# Point mutations in a minibinder against PhnH

The binder covered a largely helical surface of PhnH, a phosphonate C-P lyase system protein from Alphaproteobacteria. Phenylalanine, leucine and methionine side chains formed a nonpolar patch there, bordered by loops and strands bearing charged residues.

Target sequence: MATTLEIPTIYRPNNQQRLFRLLLDAMAHPGSVAALSAWTDEAPAYLAVLAALCDGAVTIADLDAMLEDADWRFLEAARADFAGARFIVARGDRSPAAGLAPTLGDLTAPEMGATIILVIAELVRPGLSVQASGPGIKGTREISLGTLDQEWITRRADWVRFFPMGVDLLICDRARVLALPRSTRIKSEGAAS

Starting binder, a 63-residue minibinder: MDEVMEKVYEVLKKLFSGEEISPELLRKAEYVFYLAEKYGKEVVVEKLRELGMDEAADELERW

Structure prediction before any mutation:
């Protein structure tokens, strides 16, 4: 009499508390790679990130059909089109669709701008690099973005032009996450902005 | 430049050590965290109160 379903670790309360603290630290240190290996035997890092950030009060636009029916049940977030979604999940090693226009929030609630979770093959592999500065970065720092498609950085530049409105990026490979909040400044010189 | 940012990070980290954390709380903190360098302490305190994070706002205000 084997059980047929157990609640995945990423949704259990004690594990979510650890995830929350790890994500706070990652957001406080943009460009630093955080390991989610405690959770990624059962689930990819992007799903752990969604589990920590989403509940029934938010919406998700799943642009590349990455979420299965069971994932939707556990996340409890509603499906939405990208134009109104609080969270967007997409493959980051492809260019964004030309028509992608995430919500940027508004002056009364800039925190309602979209958080975009980008799933790539490898964060720690040589690939795209940018020069970055801003909150949580001492001086100017080179940030390695691995296999992220450069066009995501190009499009981000337009989306964050009118701070405090904008979007935040969380870039995940199988077991790791890196944050590029809207406040992080990407320099146009040297590396891709 | 980063002094207010570091204090906000410490205040939020302390809050998250002692409180049950939820997706809603983490989402609220996500944004407040990045205002600090640009807008300074007073704006961050005001935003924390608007988001219902009064204990964090009180601690930051006293700093």
């Amino acid at each position: 009499m084997a059980t047929t379903l157990e609640i995945p670790t990423i949704y259990r309360p004690n594990n979510q508390q650890r995830l929350f603290r790890l994500l706070l630290d990652a957001m406080a240190h943009p460009g630093s790679v955080a390991a989610l290996s405690a959770w990624t035997d059962e689930a990819p890092a992007y799903l752990a990130v969604l589990a920590a950030l989403c509940d029934g009060a938010v919406t998700i636009a799943d642009l590349d059909a990455m979420l299965e029916d069971a994932d939707w049940r556990f996340l409890e977030a509603a499906r939405a089109d990208f134009a109104g979604a609080r969270f967007i999940v997409a493959r980051g090693d492809r260019s964004p669709a030309a028509g992608l226009a995430p919500t940027l929030g508004d002056l009364t609630a800039p925190e309602m701008g979209a958080t975009i979770i980008l799933v790539i093959a490898e964060l720690v592999r040589p690939g795209l690099s940018v020069q970055a500065s801003g909150p949580g970065i001492k001086g100017t720092r080179e940030i390695s973005l691995g296999t992220l498609d450069q066009e995501w950085i190009t499009r981000r530049a337009d989306w964050v032009r009118f701070f405090p409105m904008g979007v935040d990026l969380l870039i995940c490979d199988r077991a790791r996450v890196l944050a590029l909040p809207r406040s992080t400044r990407i320099k146009s010189e040297g590396a891709a902005s | 430049m980063d002094e207010v940012m570091e204090k906000v990070y410490e205040v939020l980290k302390k809050l998250f050590s002692g409180e049950e954390i939820s997706p809603e709380l983490l989402r609220k903190a996500e944004y407040v965290f990045y205002l600090a360098e640009k807008y300074g302490k007073e704006v961050v305190v005001e935003k924390l109160r608007e988001l219902g994070m009064d204990e964090a706002a009180d601690e930051l205000e006293r700093w």

All structures and binding effects were computed, not measured. Each variant carried one mutation and was compared with the template, the best design up to that point.

## 1. E30L

When E30L was applied to the binder, predicted binding went up. In the binder's second helix, E30 had touched target M27 and formed a salt bridge with target R86, but also lay near the like charge of target D168. Leucine gave up both charge interactions and packed against target L24 and M27, suggesting that this site preferred a nonpolar side chain. The variant became the template.

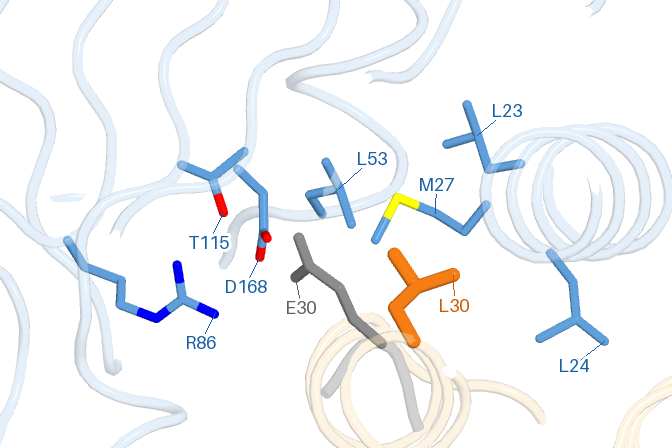
E30L near target L24, M27, R86 and D168, with the old side chain gray, the new one orange and target residues blue. Only one of the repeated predictions is pictured each time, with dashes for its possible hydrogen bonds; a bond that most other predictions lack is treated as absent in the text.

## 2. E59Y

The E59Y variant was expected to bind much more weakly than the template. E59, in the binder's fourth helix, had made no steady contact. Tyrosine reached target D25, but binder M5 and Y9 lost target A28, and Y9 also lost target H29. The added bulk may have displaced the first helix. The mutation was dropped.

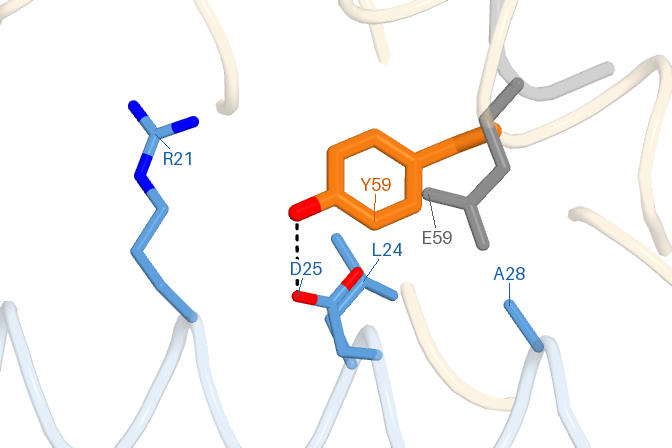
E59Y near target R21, L24, D25 and A28, with the old binder laid onto the new pose.

## 3. R27K

In the models, the R27K variant seemed to bind far less strongly than the template. R27, in the binder's second helix, had hydrogen-bonded to the backbone of target L53, formed a salt bridge with target D55 and packed against target L53, V58 and F87. The lysine variant could not be placed reliably, so its contacts offered no explanation. Arginine stayed.

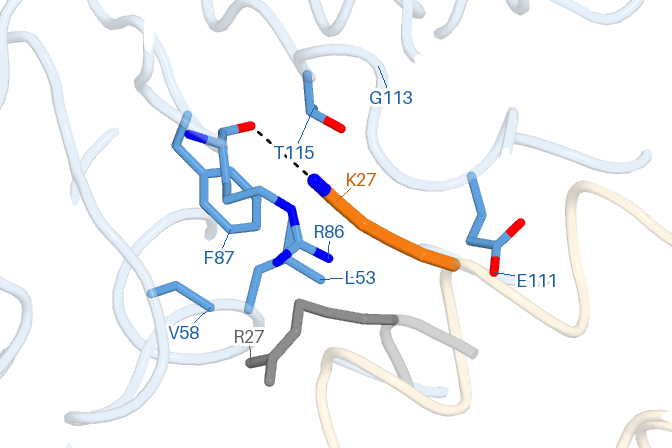
R27K near target L53, V58, R86 and F87.

## 4. L30I

Once L30I was introduced, the predicted interaction weakened. Isoleucine kept leucine's contact with target M27 but not with target L24, and binder F33 lost target M27. Branching close to the backbone probably fitted this helical position less well, despite the identical size. Leucine was retained.

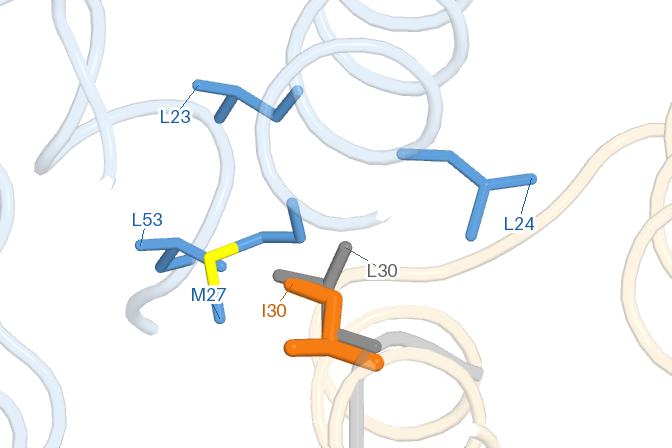
L30I near target L23, L24, M27 and L53.

## 5. L26R

With L26R applied, computed binding rose. L26, in the binder's second helix, had rested against target F20, A52 and L53. Arginine kept F20, reached target Q16 and hydrogen-bonded to the backbone of A52. Its long chain and polar tip plausibly suited the rim of the nonpolar patch. Nearby, binder L30 gained target F20, binder E20 gained target P13, and the backbone of binder G18 bonded to target Q17, while binder I21 and P23 lost some packing. This variant became the template.

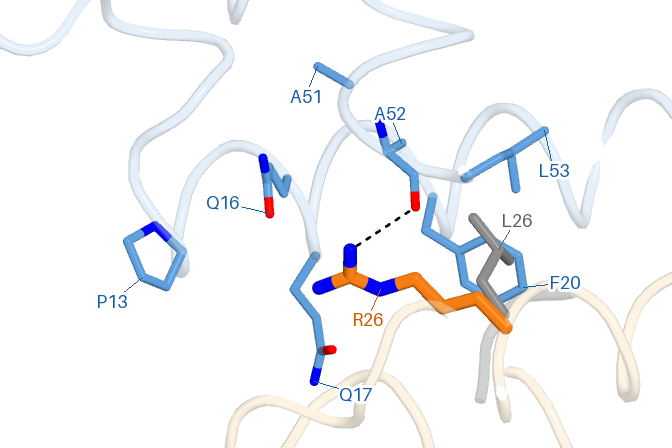
L26R near target Q16, F20, A52 and L53.

## 6. K13R

The K13R variant was expected to bind about as tightly as the template. K13, in the binder's first helix, had only grazed target R21 and L24. Arginine put its positive charge near R21, and the bond from binder G18 to target Q17 disappeared, apparently at little cost. The template was unchanged.

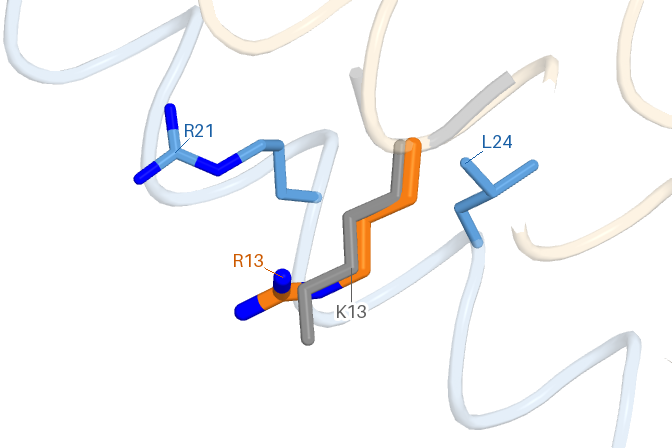
K13R near target R21 and L24.

## 7. R27K

On the template that now carried R26, the R27K variant again seemed, by prediction, to bind far less strongly. Lysine kept the salt bridge with target D55 and the packing on target V58 and F87, but lost target L53, including the backbone hydrogen bond. Binder E6, L30 and F33 also lost contacts. Positive charge alone evidently could not replace arginine, which stayed.

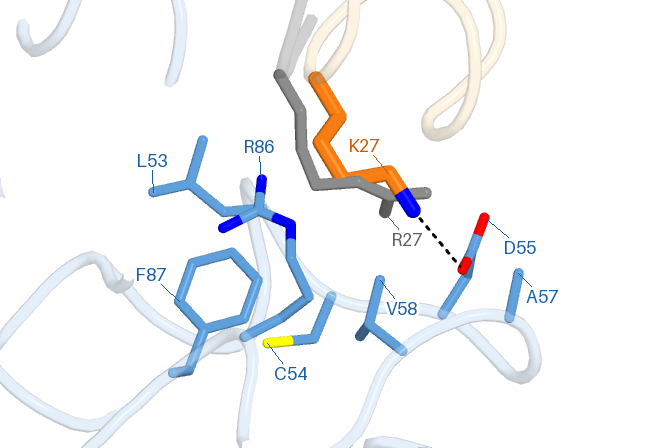
R27K near target L53, D55, V58 and F87.

## 8. K38Y

After K38Y was introduced, the modelled interaction remained about the same. In the binder's second helix, lysine and tyrosine both lay against target F163, so the ring found no new partner. Elsewhere, binder E6 lost its hydrogen bond to target H29. The mutation was not carried forward.

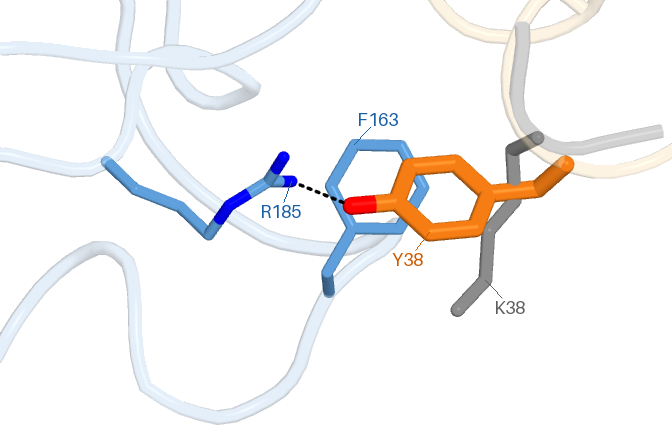
K38Y near target F163 and R185.

## 9. Y9F

When Y9F was applied, predicted binding stayed flat. Y9, in the binder's first helix, had packed against target L24, D25, A28 and H29 and hydrogen-bonded to D25. Phenylalanine preserved that packing without the bond, which suggested that the hydroxyl contributed little. The template kept tyrosine.

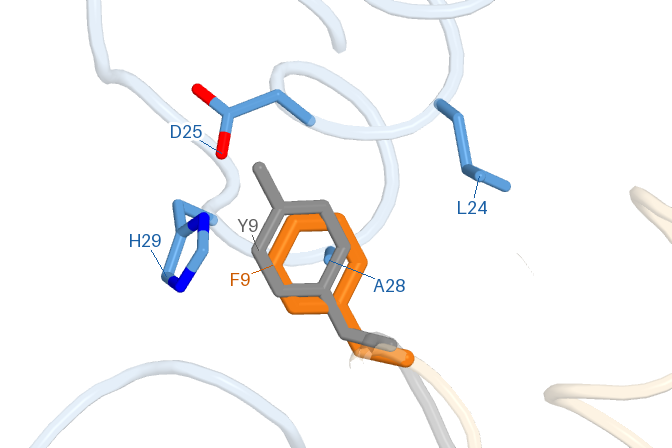
Y9F near target L24, D25, A28 and H29.

## 10. L30F

The L30F variant was expected to bind roughly as tightly as the template. By now, binder L30 touched target F20, L24, M27 and L53. Phenylalanine exchanged L24 for target L23 and kept the rest. The site appeared to accept a larger nonpolar group without rewarding it, and leucine stayed.

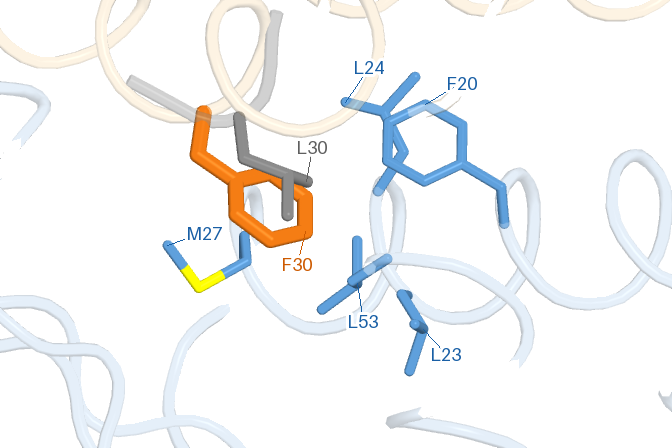
L30F near target F20, L23, L24, M27 and L53.

## 11. R27D

The models suggested that the R27D variant bound far less strongly than the template. Aspartate formed a salt bridge with target R86 but lost all of arginine's contacts, with target L53, D55, V58 and F87. Binder L30 and F33 also lost packing. A short acidic side chain probably could not span the site and was poorly matched to nearby D55. It was discarded.

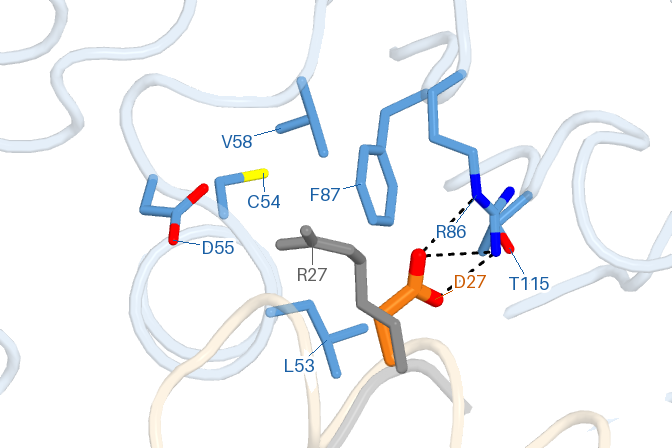
R27D near target L53, D55, V58, R86 and F87.

## 12. R27T

Once R27T was introduced, the predicted interaction weakened sharply. Threonine still hydrogen-bonded to the backbone of target L53, but lacked the salt bridge to target D55 and the packing on target V58 and F87. That hydrogen bond alone therefore seemed insufficient, and the template was kept.

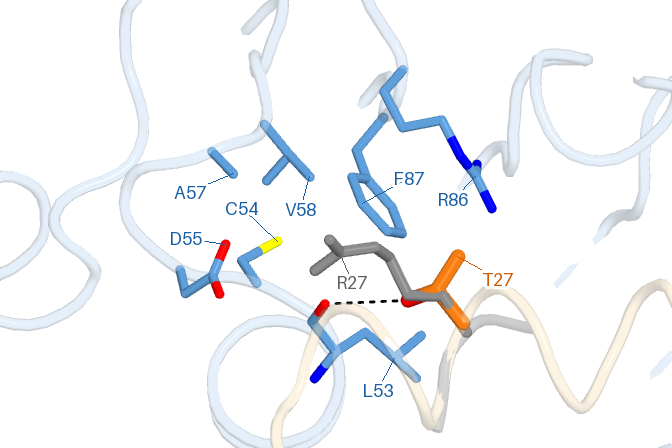
R27T near target L53, D55, V58 and F87.

## 13. L30T

With L30T applied, computed binding went down. Where leucine had packed against target F20, L24, M27 and L53, threonine only brushed F20 and M27. Binder E6, G18 and F33 lost contacts too. Threonine is small, polar and branched near the backbone, and likely left the patch poorly covered. It was not adopted.

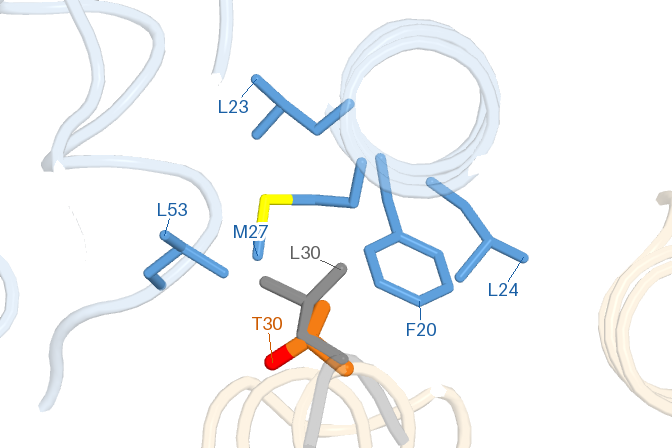
L30T near target F20, L24, M27 and L53.

## 14. R27N

The R27N variant was expected to bind more weakly than the template. Asparagine kept the backbone hydrogen bond to target L53 and the packing on target F87, and added a hydrogen bond to target R86, but lost target D55 and V58. This partial set may explain why the predicted loss was milder than with lysine, aspartate or threonine. Arginine remained.

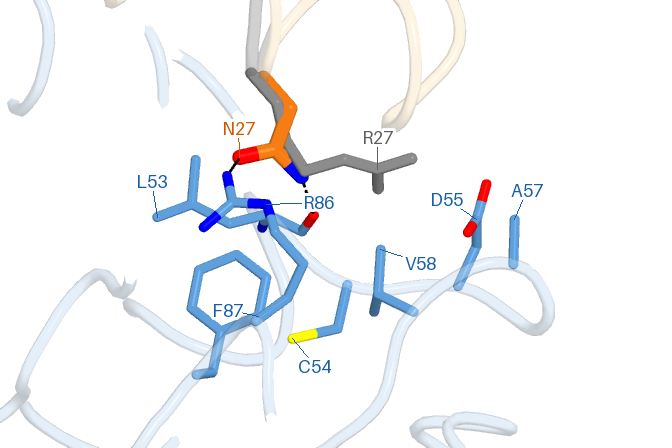
R27N near target L53, D55, V58, R86 and F87.

## 15. E20L

The E20L variant seemed, in the models, to bind more strongly than the template. E20, in the loop between the binder's first two helices, had touched only target P13. Leucine packed against target P13, N14 and Q17, plausibly covering that end of the target helix better than a charged group could. Binder F16 gained target Q17 and binder Y34 gained target P181, while binder G18 lost its bond to Q17. The mutation was kept.

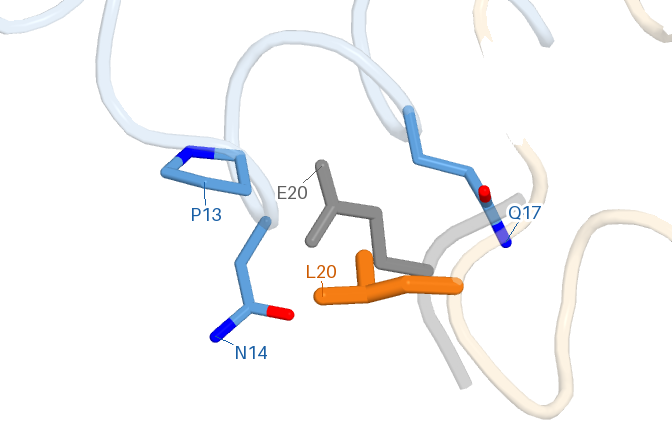
E20L near target P13, N14 and Q17.

## The final design

The best design combined E30L, L26R and E20L. It was predicted to bind far better than the starting binder, with a confidently modelled interface.

Final sequence: MDEVMEKVYEVLKKLFSGELISPELRRKALYVFYLAEKYGKEVVVEKLRELGMDEAADELERW

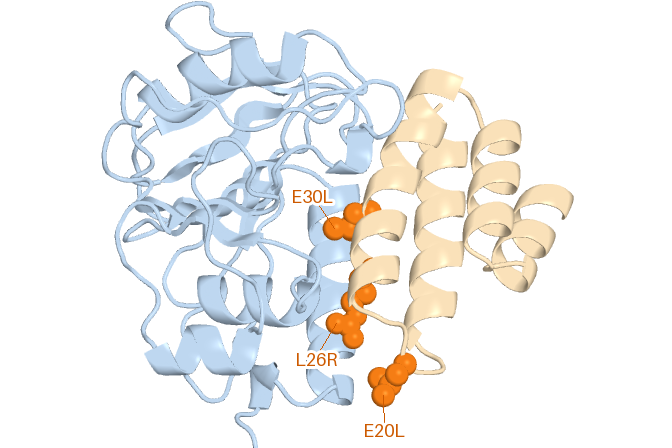
The whole final complex, with the target pale blue, the binder pale orange and the side chains that differ from the start as orange spheres.

## What the target wants from a binder

The predictions favored a nonpolar center flanked by long side chains that reached the target's backbone. At binder position 30, leucine or phenylalanine suited the patch of target F20, M27 and L53, whereas glutamate, isoleucine and threonine were predicted to bind less well. Position 27 called for arginine, the only residue tried that combined the bond to target L53, the salt bridge to target D55 and packing on target V58 and F87. Even lysine was a substitution to avoid.

At the rim, the models favored arginine over leucine at binder position 26, reaching the backbone of target A52, and leucine over glutamate at position 20, against target P13, N14 and Q17. Either tyrosine or phenylalanine served at binder position 9, over target L24, D25, A28 and H29. The swaps at binder positions 13 and 38 brought no predicted gain, and tyrosine at position 59 was strongly disfavored despite its new contact.

The final model also set binder F16 against target F20, binder F33 against target L24, M27 and A28, binder Y34 in a hydrogen bond with target D168, and binder E37 in a salt bridge with target R185. These positions were never varied, so their importance remained untested.